# Mutating an antibody against a putative Se/S carrier domain

The target was a putative Se/S carrier protein-like domain-containing protein.

Target sequence: MLLLTFNHSHDAMHAETVIDRHSIKGRLIPTPERISAQCGLTLKLPEADIETIQQLMQAESIQPSGYYGVDNSGTYTTLSES

Starting antibody Fv, numbered sequentially along each chain: VH: EVQLVESGGGLIQPGGSLRLSCAASGLTISNYWMSWVRQAPGKGLEWVSVIWNDGQIYYADSVKGRFTISRDNSKNTLYLQMNSLRAEDTAVYYCARYGEDDVSWGQGTLVTVSS VL: DIQMTQSPSSLSASVGDRVTITCQASQDVKSKLNWYQQKPGKAPKLLIYDADDLETGVPSRFSGSGSGTDFTFTISSLQPEDIATYYCQQLHGSQWTFGQGTRLEIK

Co-folded model of the target and the binder:
Amino acid sequence: MLLLTFNHSHDAMHAETVIDRHSIKGRLIPTPERISAQCGLTLKLPEADIETIQQLMQAESIQPSGYYGVDNSGTYTTLSES
Amino acid sequence: EVQLVESGGGLIQPGGSLRLSCAASGLTISNYWMSWVRQAPGKGLEWVSVIWNDGQIYYADSVKGRFTISRDNSKNTLYLQMNSLRAEDTAVYYCARYGEDDVSWGQGTLVTVSS
Amino acid sequence: DIQMTQSPSSLSASVGDRVTITCQASQDVKSKLNWYQQKPGKAPKLLIYDADDLETGVPSRFSGSGSGTDFTFTISSLQPEDIATYYCQQLHGSQWTFGQGTRLEIK
């Protein structure tokens, strides 16, 4: 599972539209407090590959504030932060 | 424990105004999507409005221009300002909190718009 | 605006029956669909989120399935405490539309 964080809904909604266009499963959630106490949004991608998503974001000039991996036990790993 | 408590409902004449409050405890409302949902007596649920945790706001077409959702993060309280009230606005108004994998509801407050 | 159509509007079944309720969206809503139970005089309660994910503490006899425009809610073996009205809600985009509800009664 891959999580993309955003500071603002406009950027998050743009990212959601891009993944929809490429038939990638995902939905927006309020950023989980365990990732950040700041008011942000997260694109939750249950079956996405980080390299594919990074390429799509770069192609659309979308810059997430962070990329996080979540394993089957719910453990979070920071993969990249802006 | 998450609790949402609505208040401010009552009887009002058509054309009047009313402000609803939703006091939250056990959560910080600015971390969640906060919504108003209403239910006319004997009818189904109708979504009214949402404020996203980053402050983005959306309204149902039936209330746009008449209702204003807002929050005071220092009081951990969500508001619904209702202007130009009509008989069809008569309903129980619920406050709802949308998180990652959960939705919490208050018990509602009744608004009656009648002459 | 995305319209949500629930079927049936009301339903009567016996304890132990399998109950099926459907929701159809006027547009593709992906999996962004919740199911709620509401008992008379009470606030709604979330049962299923994201089309098929069971909320914590909800009995396993409740389930959801579907994606896109066609969604199904199932009670595998109806219990007396399941008498309620059931609603779907789509959360795709900026309008969070509910279905009109399905009233479930015990024969």

The structures and binding outcomes described here are all computed predictions, and none comes from an assay.

## Round 1: heavy N53I

Heavy N53I gave a better predicted binder and became the current lead. In CDR-H2, the asparagine had rested against target P30 and hydrogen-bonded to the backbone of target G40. Isoleucine gave up that bond but nestled against target P30, G40 and L41, a largely nonpolar patch that probably suited a branched hydrocarbon. Nearby, heavy Y32 gained contact with target P30, while heavy D101 lost its salt bridge to target K44.

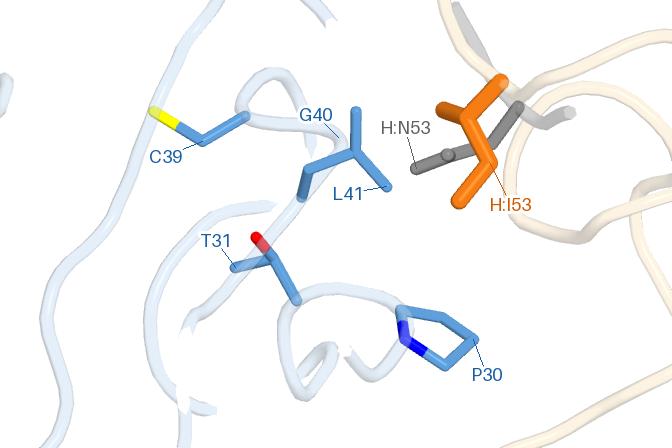
Heavy N53I beside target P30, G40 and L41, with the old side chain in gray, the new one in orange and target residues in blue. In every panel, a dashed line is a polar contact in that particular model; some don't hold up in repeat predictions, and the text doesn't count them.

## Round 2: heavy Y58N

Heavy Y58N was expected to reduce affinity sharply, so it was dropped. This CDR-H2 tyrosine had only grazed target M13, and the variant could not be placed on the target with confidence. So faint a contact does not explain the loss, though the ring may have helped support its own loop.

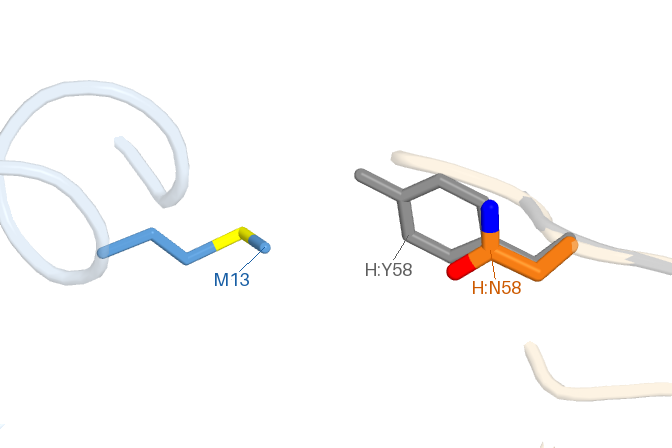
Heavy Y58N laid onto the earlier design's pose, near target M13.

## Round 3: heavy I53N + light Y49W

Pairing heavy I53N with light Y49W produced a far poorer predicted binder, and the current lead stood. Heavy N53 recovered its hydrogen bond to target G40 and lost the contact with target L41. In the light framework, tryptophan pressed against target R27, which the tyrosine had merely brushed.

This variant was simply the starting design plus light Y49W. The reversion alone would be expected to cost something, but the size of the drop suggested that the bulkier ring was also unwelcome, despite its closer contact.

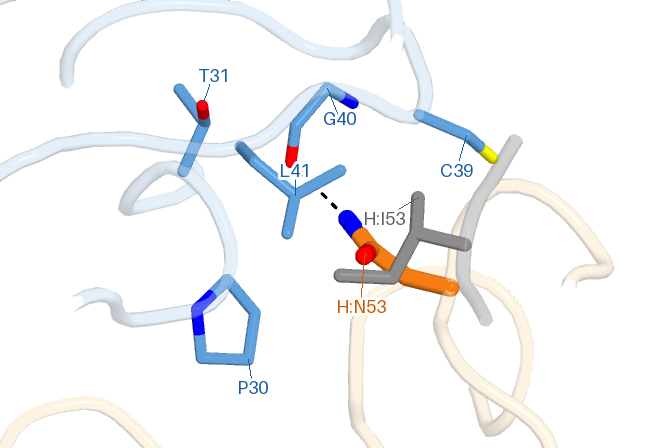
Heavy I53N with target P30, G40 and L41.

## Round 4: heavy E100I

Predicted affinity fell steeply with heavy E100I, which was not kept. The CDR-H3 glutamate had formed a salt bridge with target K44, lain against target I29 and hydrogen-bonded through its backbone to target R27. No reliable binding mode emerged for the variant. Isoleucine cannot pair with a lysine, and its branching may also have disturbed the loop's backbone.

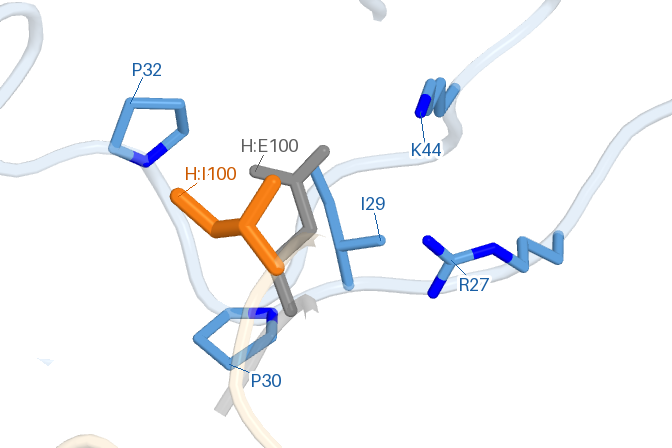
Heavy E100I among target R27, I29 and K44.

## Round 5: heavy Y32I + heavy D54A

Heavy Y32I + heavy D54A made a much poorer predicted binder and was set aside. Heavy Y32, in CDR-H1, had touched target P30. Heavy D54, in CDR-H2, had sat against target H8 and S9, hydrogen-bonding to the serine's side chain and backbone. The variant's placement was uncertain. Alanine cannot make those side-chain bonds and isoleucine offers no flat ring to a proline, so either mutation could have been responsible.

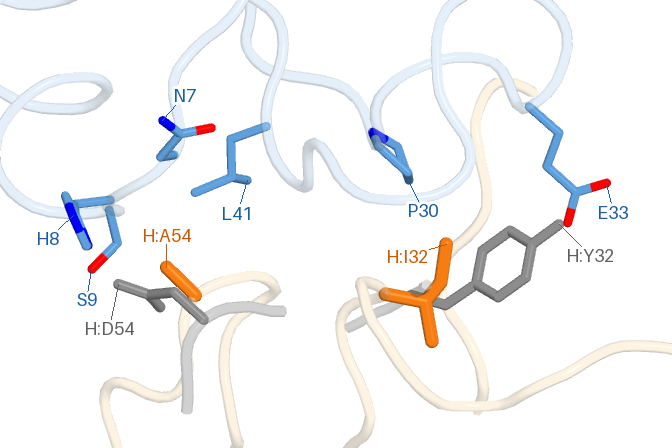
Heavy Y32I + heavy D54A laid onto the earlier design's pose, with target H8, S9 and P30.

## Round 6: heavy Y98G

With heavy Y98G, a large loss of affinity was expected, and the current lead stayed. The tyrosine had made only glancing contact with target P30, yet without it no trustworthy complex was predicted. The contacts offer little explanation. Replacing a large ring with flexible glycine may have loosened CDR-H3.

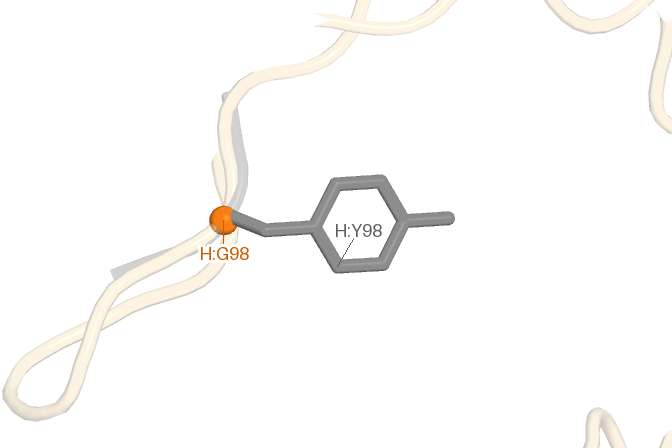
Heavy Y98G laid onto the earlier design's pose, with no target residue close enough to draw.

## Round 7: heavy W52F + heavy D54N

The combination heavy W52F + heavy D54N was a far poorer predicted binder and was discarded. In CDR-H2, the tryptophan had spanned target S9, M13, L28 and L41, while the aspartate had bonded to target S9. The variant had no dependable pose. A smaller ring might cover that mostly hydrophobic surface less well, and a neutral amide might hold the serine more weakly, but the effects could not be separated.

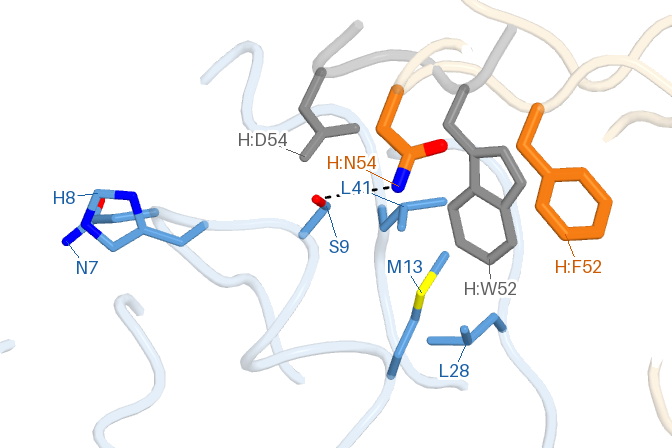
Heavy W52F + heavy D54N with target S9, M13, L28 and L41.

## Round 8: heavy I53N + heavy D54E

Heavy I53N + heavy D54E was expected to enhance affinity, and the variant took over as the current lead. Heavy N53 again traded contact with target L41 for a hydrogen bond to target G40. The longer heavy E54 left target H8 and S9 to lie along target C39, G40 and L41, also bonding to the glycine's backbone. Heavy Q56 picked up a hydrogen bond to target S9, and salt bridges formed from heavy D101 to target K44 and from light K32 to target D20.

Because position 53 was back to its original residue, this design was the start plus heavy D54E. That isolated the glutamate as beneficial, probably because it could reach the target loop around G40.

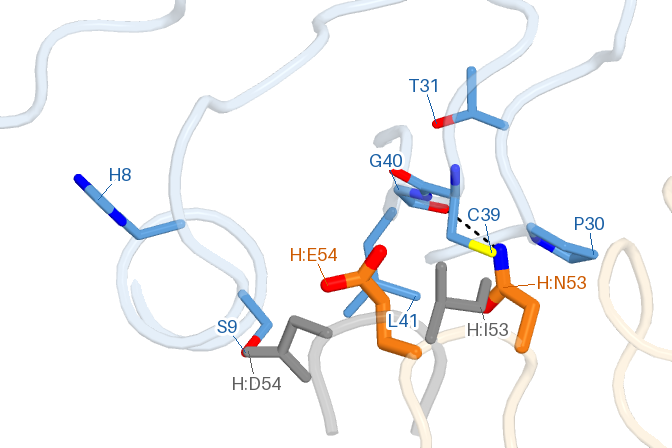
Heavy I53N + heavy D54E with target S9, P30, C39, G40 and L41.

## Round 9: light K32I + light D50E

A much poorer predicted binder resulted from light K32I + light D50E, and neither was retained. In CDR-L1, isoleucine kept the lysine's contact with target R27 but lost its salt bridges to target E16 and D20. In CDR-L2, glutamate preserved the aspartate's bridge to target R27 and also reached target K44. Meanwhile, heavy D101 lost its bridges to those residues, and light D52 lost its bridge to target K25. Removing a positive charge beside an acidic patch was a plausible cause, although neither mutation was tested alone.

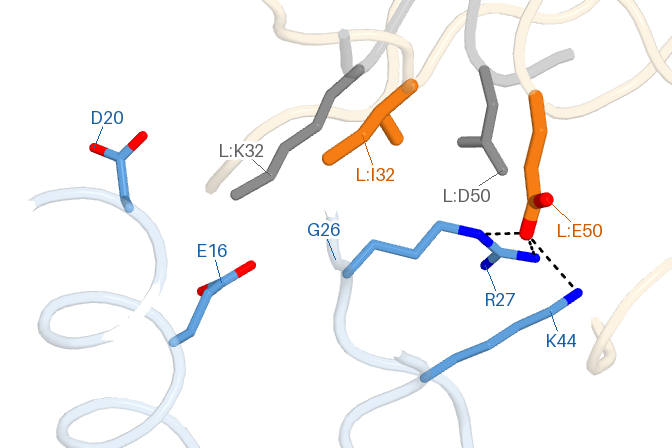
Light K32I + light D50E with target E16, D20, R27 and K44.

## Round 10: heavy W33F + heavy D101N

Heavy W33F + heavy D101N yielded a better predicted binder, which became the current lead. In CDR-H1, phenylalanine kept the tryptophan's contacts with target I29, P30 and L41 but no longer reached target L28. In CDR-H3, asparagine replaced the salt bridges to target R27 and K44 with a hydrogen bond to the lysine. Heavy Q56 also let go of target S9.

These lost contacts do not explain the gain. The smaller ring may have fitted more comfortably, or the amide may have eased charge crowding near heavy E100 and light D50. Neither mutation could be credited alone.

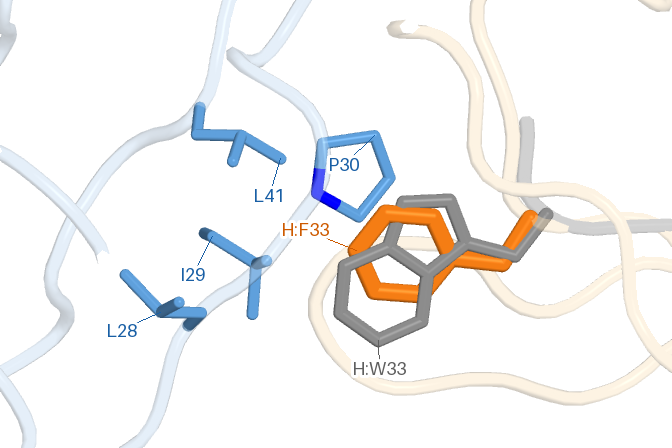
Heavy W33F against target L28, I29, P30 and L41.

## Round 11: light S31T + light Y49F

Light S31T + light Y49F left predicted affinity about the same, so the current lead remained. Threonine in CDR-L1 touched target K25 as serine had, and phenylalanine, like tyrosine, only skimmed target R27 and K44. Heavy Q56 regained its bond to target S9 with no evident benefit. The added methyl and the missing hydroxyl seemed to matter little.

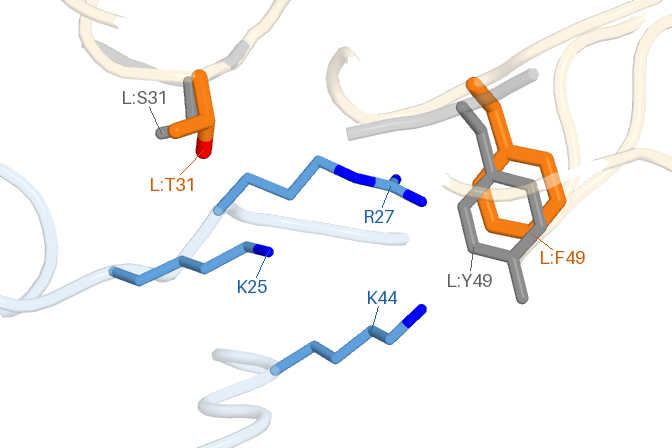
Light S31T + light Y49F near target K25, R27 and K44.

## Round 12: heavy G99I

Heavy G99I was expected to reduce affinity and was not adopted. The CDR-H3 glycine had lain just within reach of target R27, I29 and P30. Isoleucine retained only the faint contact with the arginine, although heavy E100 came to rest against target K44. The added bulk thus bought no packing of its own, and may have restricted a backbone shape that glycine allowed.

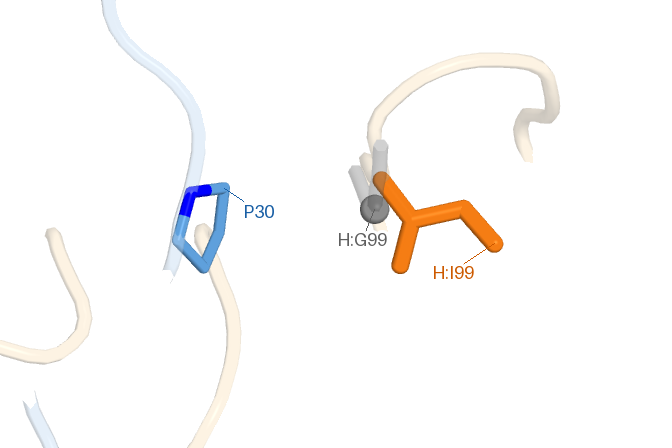
Heavy G99I near target P30.

## Round 13: light K32R

Expected affinity was essentially unchanged by light K32R, and the current lead kept its lysine. Arginine preserved the salt bridges to target E16 and D20 and the contact with target R27. It also fitted more closely against target E16 and hydrogen-bonded to the backbone of target G26. Together with round 9, this suggested that positive charge mattered more here than the extra contacts.

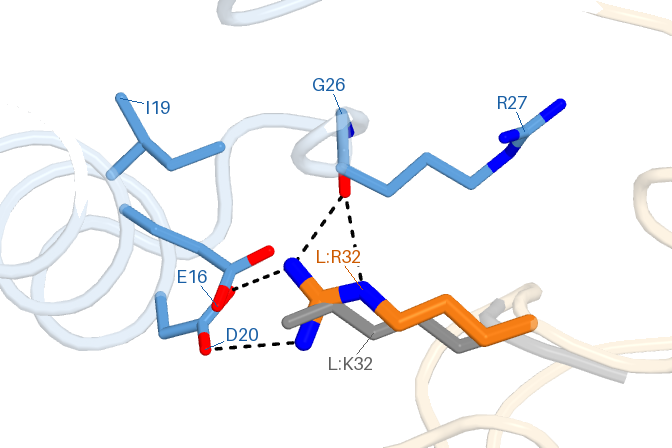
Light K32R with target E16, D20, G26 and R27.

## Round 14: heavy Y32W + light S31E

Heavy Y32W + light S31E was neither a clearly better nor a clearly poorer predicted binder, and it was not carried forward. The tyrosine had by now only grazed target P30 and E33, and tryptophan grazed just the proline. Light E31 stayed against target K25 and added a hydrogen bond to the backbone of target G26.

Elsewhere, heavy E100 exchanged a hydrogen bond to target Y76 for a salt bridge to target K44. Light D50 and D52 lost their bridges to target K44 and K25, respectively. The gains and losses may have cancelled.

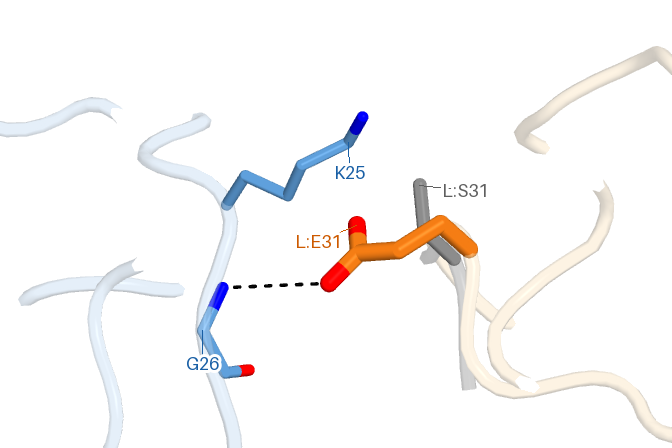
Light S31E beside target K25 and G26.

## Round 15: heavy N101Y

Heavy N101Y made a poorer predicted binder, leaving the current lead in place. The asparagine's hydrogen bond to target K44 gave way to a marginal contact, and a new backbone bond from light D50 to target K25 did not compensate. A compact polar side chain, whether aspartate or asparagine, seemed better able to engage this lysine than a large ring.

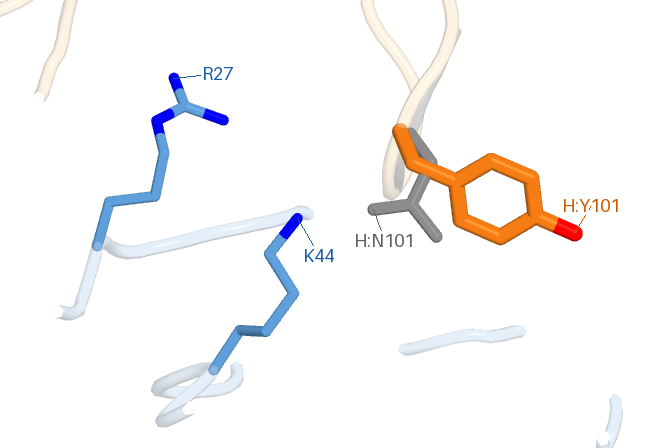
Heavy N101Y near target R27 and K44.

## The final design

The best design came from round 10 and differed from the start by heavy W33F + heavy D54E + heavy D101N. It was a far better predicted binder than the starting antibody, with a confidently modelled interface.

Final sequence: VH: EVQLVESGGGLIQPGGSLRLSCAASGLTISNYFMSWVRQAPGKGLEWVSVIWNEGQIYYADSVKGRFTISRDNSKNTLYLQMNSLRAEDTAVYYCARYGENDVSWGQGTLVTVSS VL: DIQMTQSPSSLSASVGDRVTITCQASQDVKSKLNWYQQKPGKAPKLLIYDADDLETGVPSRFSGSGSGTDFTFTISSLQPEDIATYYCQQLHGSQWTFGQGTRLEIK

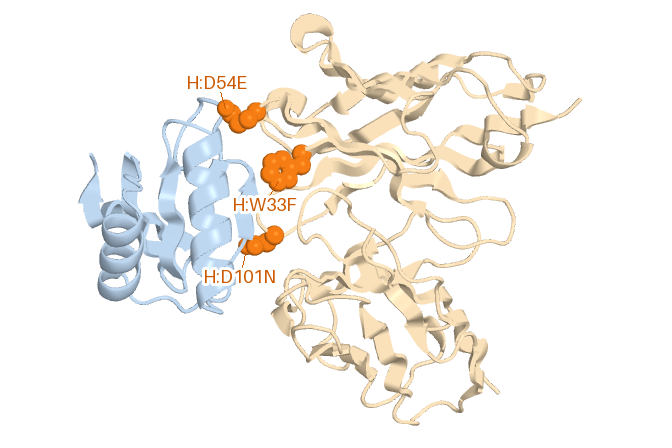
The final complex, with the target in pale blue, the binder in pale orange and side chains that differ from the start as orange spheres.

## What the predictions favored for this target

The predictions favored aromatic cover for the target's hydrophobic surface, with heavy F33 on target I29, P30 and L41, and heavy W52 on target M13, L28 and L41. Beside them, heavy N53 and E54 bonded to the backbone of target G40. Isoleucine also served at heavy 53, but was never tried with the glutamate.

The target's polar side called for matching partners: lysine or arginine at light 32 for target E16 and D20, and the acidic light D50 and D52 for target R27, K44 and K25. In CDR-H3, the preferred residues were heavy E100, bonding to target R27 and Y76, and a small polar side chain at heavy 101 for target K44.

The predictions argued against isoleucine at heavy 99 or 100, tyrosine at heavy 101 and probably tryptophan at light 49. Removing the charge at light 32 or shrinking heavy W52 looked risky, though each was tried only alongside another mutation. Heavy Y58 and Y98 were best left in place, even though they hardly met the target.